Engineer: The target is a JAB domain-containing protein from Metallosphaera, possibly just one domain of it.

Target sequence: MVHIKEKCGIIWNNRLIEIKNISSGSHDFLMDPEQFYRYIDGIQAIVHSHTELCSPSEEDLENMKVWRIPWIIASKSCIAAYLVTDVGVTQISIDPLFLEELKDFVMHLP

Starting antibody Fv: VH: EVQLVESGAEVVKPGASVKMSCKASGYTSTDSFIHWIKQTPGQGLEWIGAIFLPIGKTSYTQKFKVKATLTSDKSSSTAYMQLSSLTSEDSAVYFCARTPPGNPSSLGYWGQGTSVTVSS VL: DIVMTQSPASLTVSLGQRATISCRASKSLRGVVATTLHWYQQRPGQPPKLLIYLASFLESGVPARFNGSGSGTDFTLNIHPVEEEDAATYYCQHFYRGIWTFGSGTKLEIK

This is the structural model for those sequences.
């Protein structure tokens, strides 16, 4: 099985912007800080890909505590969004108008 | 505990400039915007602009682009706002506010306000 | 740019009753996952305090009697039951393209 880096990005002013994943690992991501800070004044959500499941990983949960804006997890089979609140992680809805762009983001994953 | 402490009240003459400060204390003071908001008596809140402390990136509303200048000192976690060419319309309370780390759209922490009075 | 209009400009509510405050945007605030629409409380002589973020989520330490709702152009802050400490001015605020825009404000008085 081929190891694939997760794709990552942000929703910036209602548009998906792909950000370079500079992680050395095969099952995590680290956004290029130079690209990320370029968009910090308009960020609405963090986006990253999974190979199959759209539930948050243990590492995702830890990162969501640091970046307490919406997170979108997308794969070829699902798309889900989450928010950390005082009571834990809550799944939130995604506006249907933007689902096609999110599907395109993961279209070429194996 | 995060706190924003603003500099003290100012009484100044028309045509002068004033520079006020907003010092962040607590913990994560570098990875967020410091915002400045004007409130005149009997009026609402008016956003002036913001500065992103790590790199000094600024954003202003058009109305204040000439009136206000935002700067920062990253090492002391302090943001500054200078208002120039003061008139009586600049008499107001000026708040600084800060986003929580990682949440750039809401204003979760507020200073106590700096009162500026422009009088002849 | 977007104008945020609140109504009413002021209201008086009896203890224990419901206060309803509206915020209307001059155009839709539709977002991918959430609307960057927030509510603030400003008690007399104090700085504003964040109450509700992303239209409907309570900020830490805010009582459950505060409730935010709405989408598109129309947003509502409800307070039920109203308590004496709720006498304040309430502001909505939207963020878009590096600009933070406040609503016109609504003053709540308790009788």
């Amino acid at each position: 099985m081929v190891h694939i880096k997760e794709k990552c990005g942000i929703i910036w002013n209602n548009r998906l912007i792909e950000i370079k994943n500079i992680s050395s690992g095969s099952h995590d991501f680290l956004m290029d800080p130079e690209q990320f800070y370029r968009y910090i004044d308009g960020i609405q959500a963090i986006v990253h890909s999974h190979t199959e499941l759209c539930s948050p990983s243990e590492e995702d949960l830890e990162n969501m505590k640091v970046w307490r804006i919406p997170w979108i997890i997308a794969s070829k089979s699902c798309i889900a969004a989450y928010l950390v609140t005082d009571v834990g992680v809550t799944q939130i809805s995604i506006d249907p108008l933007f689902l096609e762009e999110l599907k395109d983001f993961v279209m070429h994953l194996p | 505990e995060v706190q924003l402490v603003e500099s003290g009240a100012e009484v100044v003459k028309p045509g002068a400039s004033v520079k006020m400060s907003c010092k962040a204390s607590g913990y994560t003071s570098t990875d967020s915007f410091i915002h400045w908001i004007k409130q005149t008596p009997g009026q609402g809140l008016e956003w002036i602009g913001a500065i992103f402390l790590p790199i000094g990136k600024t954003s202003y509303t058009q109305k204040f682009k000439v009136k206000a200048t935002l700067t920062s000192d990253k090492s002391s976690s302090t943001a500054y706002m200078q208002l120039s060419s003061l008139t009586s319309e600049d008499s107001a309370v000026y708040f600084c506010a800060r986003t929580p780390p990682g949440n750039p759209s809401s204003l979760g922490y507020w200073g106590q306000g700096t009162s500026v009075t422009v009088s002849s | 740019d977007i104008v945020m209009t609140q109504s009413p400009a002021s209201l008086t509510v009896s203890l224990g009753q419901r206060a309803t405050i509206s915020c209307r945007a001059s155009k839709s605030l539709r977002g991918v996952v959430a609307t960057t629409l927030h509510w603030y409380q400003q008690r007399p002589g104090q700085p504003p305090k964040l109450l509700i973020y992303l239209a409907s989520f309570l900020e830490s330490g805010v009582p459950a009697r505060f409730n935010g709702s709405g989408s598109g152009t129309d947003f509502t802050l409800n307070i039920h039951p109203v308590e004496e400490e709720d006498a304040a001015t309430y502001y909505c605020q939207h963020f878009y393209r590096g600009i933070w825009t406040f609503g016109s404000g609504t003053k709540l008085e308790i009788k």

Where does the antibody sit?

Analyst: The heavy chain covers the target's helix around Y37 and I40, plus neighboring D41. The light chain reaches the N13 loop and a hydrophobic patch including P70, I72 and L83. All structures and binding effects here come from computation, not measurement. Numbering is sequential along each chain. Antibody residues are marked heavy or light, and the rest are the target's.

Engineer: With the start as the reference, what do light G31->D, V33->Y and F57->I do?

Analyst: Predicted binding is far weaker. In the reference, light V33 in CDR-L1 nestles against P70, I72 and I94, light G31 skims D95, and light F57 in CDR-L2 covers L83 and T85. Crowding or charge repulsion is plausible, but the variant cannot be placed reliably enough to tell.

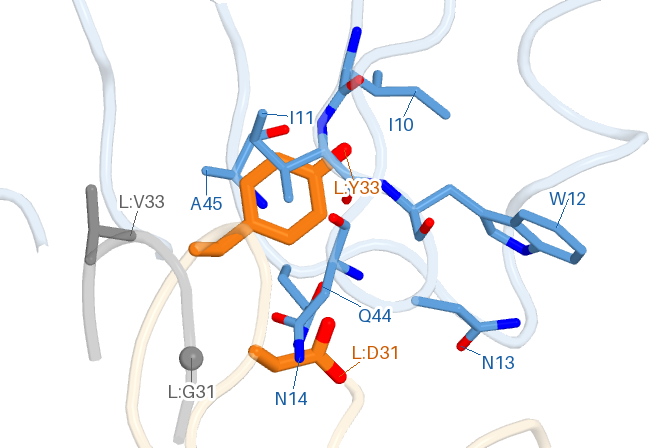
Light V33->Y and G31->D overlaid on the earlier pose near I11 and N14, with old side chains gray, new ones orange and target residues blue. The close-ups each come from a single predicted structure, whose polar contacts are dashed; the description keeps to bonds found in a majority of the models.

Engineer: How about heavy N103->T with light Y53->K and F95->W?

Analyst: That ranks far lower. Light W95 in CDR-L3 adds a hydrogen bond to D41's backbone, but heavy T103 in CDR-H3 retains little packing against I69, and light K53 in the framework has no lasting contact. Light V33 also leaves I94, so lost packing may outweigh the gain.

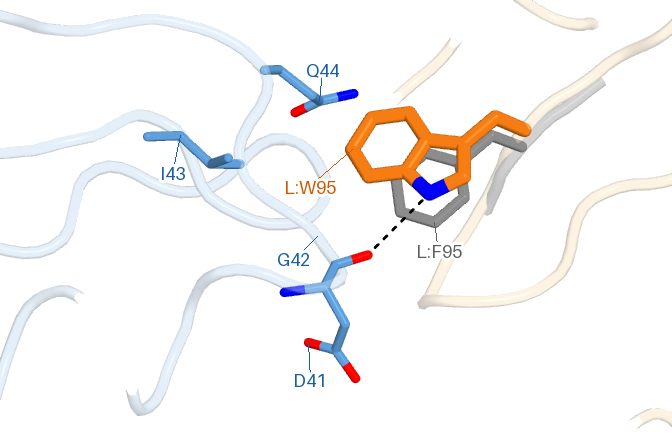
Light F95->W beside D41, G42, I43 and Q44.

Engineer: And heavy F52->R with light R30->Y and F57->W?

Analyst: They are expected to hurt badly. The mutations remove a CDR-H2 ring that rests on Y37 and I40, remove CDR-L1's salt bridge to D95, and enlarge the ring beside L83. With no dependable pose, the cause stays uncertain.

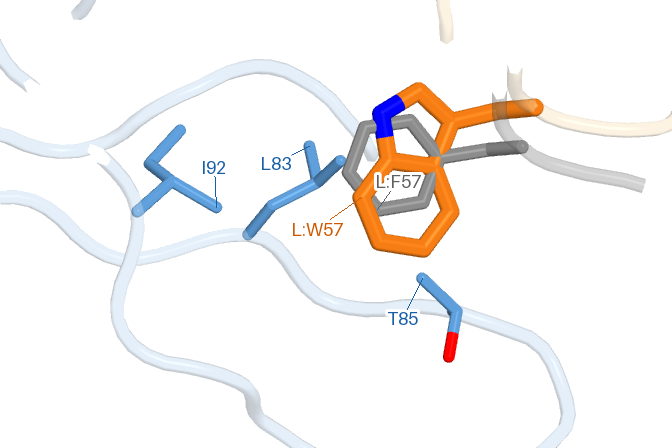
Light F57->W near L83, T85 and I92.

Engineer: What does heavy S106->L do?

Analyst: It is predicted to strengthen binding and becomes the reference. Neither side chain at this CDR-H3 position touches the target consistently here, but heavy G102 and N103 gain hydrogen bonds to R68's backbone. Leucine may act indirectly by settling the loop.

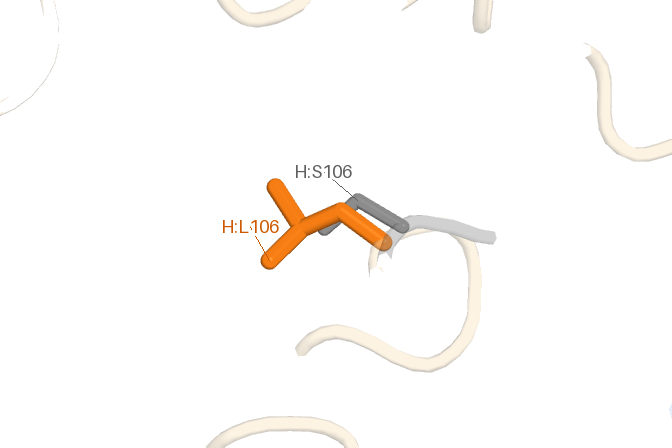
Heavy S106->L, with no target residue close enough to draw.

Engineer: What about heavy F33->Y, F52->L and G102->L?

Analyst: Predicted binding is much weaker. Heavy L102 trades the backbone bond with R68 for packing against F36 and W67. Heavy L52 keeps its partners, while heavy Y33 in CDR-H1 loses D41, and CDR-L3 loses contacts with N13. No single mutation can be blamed.

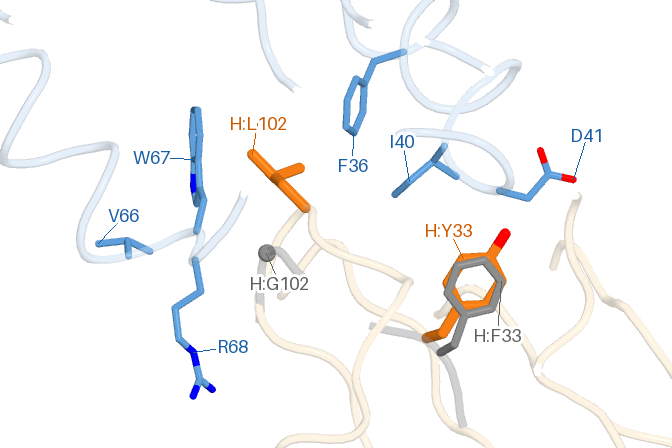
Heavy G102->L and F33->Y among F36, I40, D41 and W67.

Engineer: How do heavy G102->F, light L54->F and light R97->N fare?

Analyst: The variant ranks higher, and all three enter the reference. Heavy F102 lies against F36, Y37, I40 and W67, a largely aromatic surface suited to a ring. In CDR-L2, light F54 extends beyond L83 to I69 and P70, while light N97, like the arginine, hydrogen-bonds to N13. Broader hydrophobic packing may contribute.

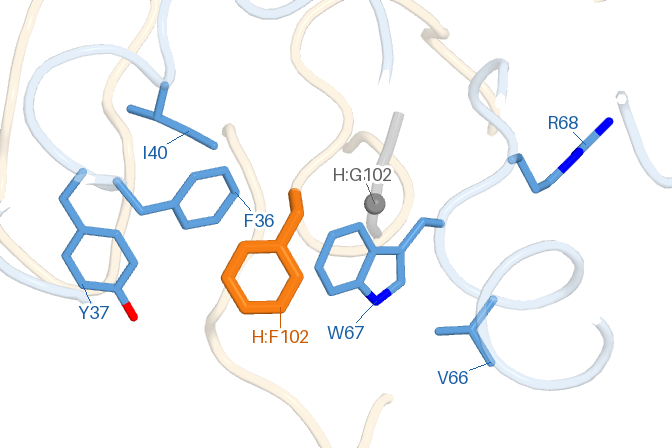
Heavy G102->F beside F36, Y37, I40 and W67.

Engineer: And heavy F102->S alone?

Analyst: Predicted binding is essentially unchanged, so the reference keeps phenylalanine. Serine gives up the aromatic packing but restores the backbone bond with R68. The arrangements seem comparable, which cautions against crediting the ring alone for the previous gain.

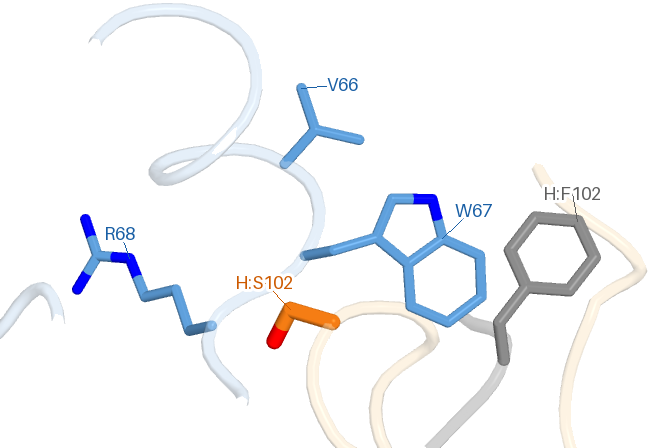
Heavy F102->S near V66, W67 and R68, with the old binder overlaid on the new pose.

Engineer: What happens with light R30->N, T36->H and G98->K?

Analyst: They are predicted to stabilize the complex, making this the reference. Where threonine had no stable contact, light H36 in CDR-L1 bonds to Q44's backbone and touches I69. Light K98 in CDR-L3 keeps glycine's backbone bond with D41 and adds packing there. Light N30 gives up the D95 salt bridge, apparently an affordable loss in this combination.

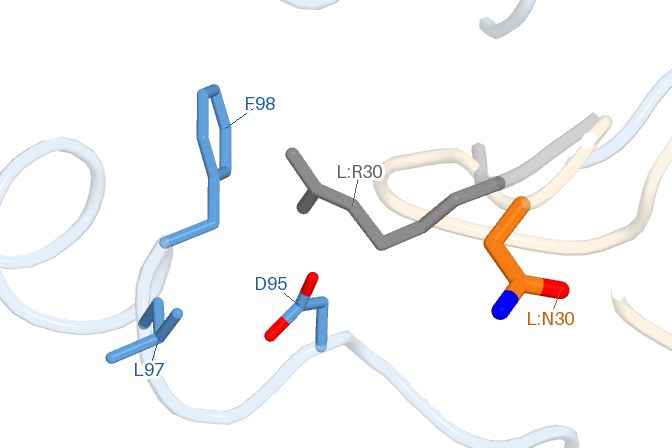
Light R30->N near D95, L97 and F98.

Engineer: How about heavy F102->P with light Y96->N and N97->E?

Analyst: Predicted binding is weaker. Heavy P102 loses Y37, and light N96 loses tyrosine's hydrogen bond and packing with N13, although light E97 gains both there. Since serine is tolerated at heavy 102, proline's backbone constraint or the missing tyrosine seems a likelier cause than the missing phenylalanine.

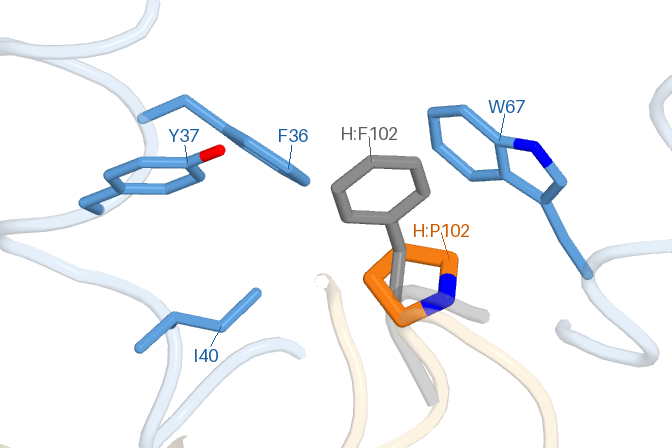
Heavy F102->P beside F36, Y37, I40 and W67.

Engineer: What of light H36->V, F54->G and F57->Y?

Analyst: They are predicted to destabilize the complex greatly. Light V36 no longer holds Q44 or I69, light G54 abandons P70 and L83, and the pose shifts. Light Y57 preserves the old contacts, pointing suspicion toward the two smaller residues.

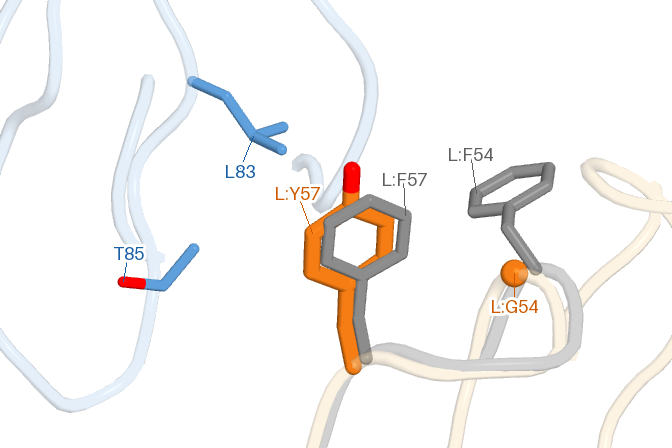
Light F57->Y and F54->G near L83 and T85, with the old binder overlaid on the new pose.

Engineer: And heavy F33->Y with light S60->N and K98->Y?

Analyst: This ranks much lower. Both tyrosines add hydrogen bonds to D41, and light N60 in CDR-L2 packs more closely against D86. Elsewhere, heavy F102 loses Y37 and light Y53 loses its bond to V84. The contacts explain the size poorly, though removing a positive charge near D41 may matter.

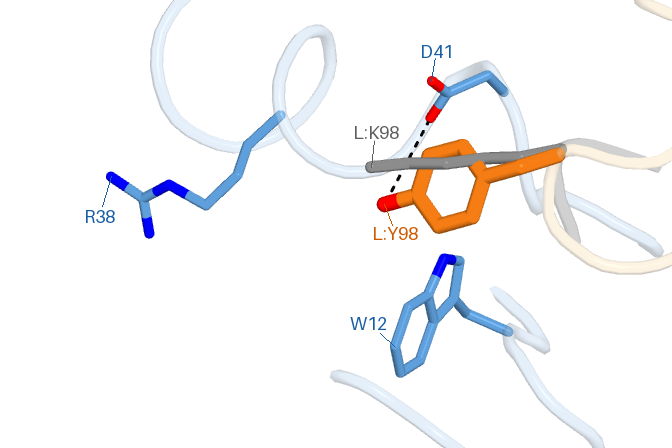
Light K98->Y near W12, R38 and D41.

Engineer: What do heavy I55->L, light E59->D and light Y96->P do?

Analyst: They are expected to hurt. Heavy L55 in CDR-H2 still touches Y37, and light D59 in CDR-L2 keeps the salt bridge to R68. Light P96, however, loses hold of N13, again suggesting that the tyrosine is useful.

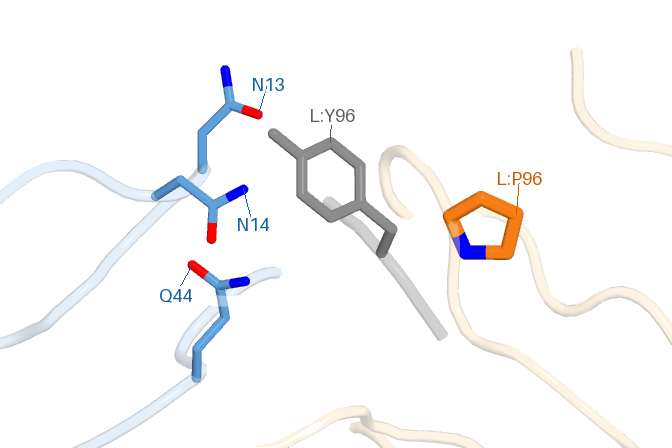
Light Y96->P near N13, N14 and Q44.

Engineer: Suppose heavy F102->P and light Y96->N come with light K98->G?

Analyst: Predicted binding is far weaker. Heavy P102 keeps only F36 and W67, light N96 leaves N13, and light G98 retains the backbone bond to D41 without the packing. The drop exceeds that of the similar variant with light E97 and K98, so either of those residues may cushion it.

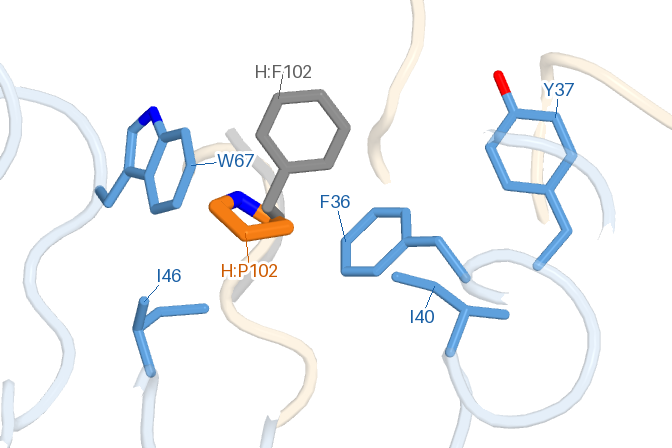
Heavy F102->P among F36, Y37, I40, I46 and W67.

Engineer: How do light E59->K, N97->D and K98->P compare?

Analyst: They are predicted to weaken binding sharply. Reversing the charge at light 59 breaks the R68 salt bridge. Light D97 puts a negative charge near D41, and light P98, lacking an amide hydrogen, loses the backbone bond to it. Each could contribute.

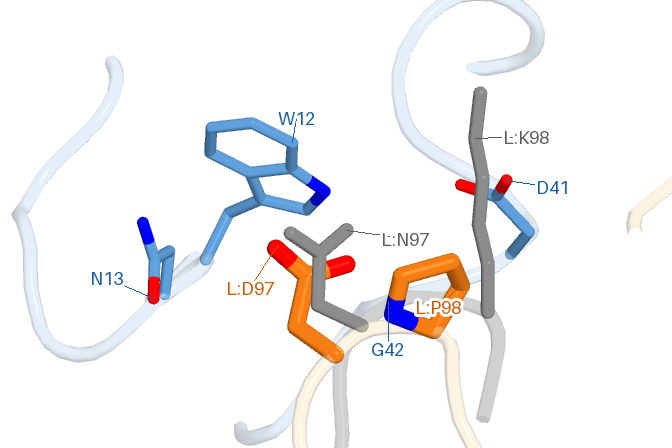
Light N97->D and K98->P beside W12, N13, D41 and G42.

Engineer: And heavy P100->K with light Y53->F and F54->L?

Analyst: That variant ranks lower. Heavy P100 in CDR-H3 rests against W67 and R68, whereas lysine brings a probably repulsive charge near R68. Light F53 lacks the hydroxyl and loses the bond to V84's backbone, while light L54 preserves packing with P70 and L83.

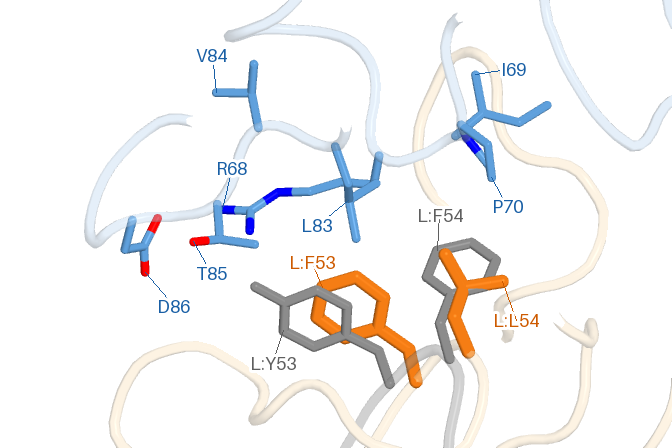
Light Y53->F and F54->L near P70, L83 and V84.

Engineer: Which design is best overall?

Analyst: The reference carrying heavy G102->F and S106->L with light R30->N, T36->H, L54->F, R97->N and G98->K. Its predicted binding is far stronger than the start's, and its interface is modelled with confidence.

Final sequence: VH: EVQLVESGAEVVKPGASVKMSCKASGYTSTDSFIHWIKQTPGQGLEWIGAIFLPIGKTSYTQKFKVKATLTSDKSSSTAYMQLSSLTSEDSAVYFCARTPPFNPSLLGYWGQGTSVTVSS VL: DIVMTQSPASLTVSLGQRATISCRASKSLNGVVATHLHWYQQRPGQPPKLLIYFASFLESGVPARFNGSGSGTDFTLNIHPVEEEDAATYYCQHFYNKIWTFGSGTKLEIK

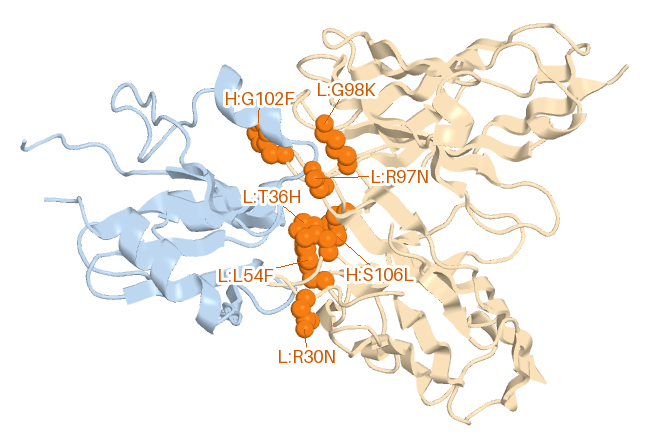
The whole final complex, with the target pale blue, the binder pale orange and mutated side chains as orange spheres.

Engineer: So what does this target want from a binder?

Analyst: The predictions favor hydrophobic packing bordered by well-placed polar groups, though most mutations come in sets, leaving individual roles inferred. Heavy F33 and F52 cover the helix around I40, while light V32, V33, F54 and F57 cover the surface spanning I11, P70 and L83. Leucine is favored over serine at heavy 106 and touches R68 in the final model. Heavy 102 accepts phenylalanine or serine.

For polar partners, they favor light H36 at Q44, light Y96 at N13 and light Y53 at V84. Charges are best complementary, with an acid at light 59 facing R68, and heavy K57 and light K98 beside D41.

They disfavor like charges near D41 or R68, proline at heavy 102 or light 96 and 98, and stripping the contacts from light 36 and 54. Extra hydrogen bonds to D41 do not by themselves ensure stronger predicted binding.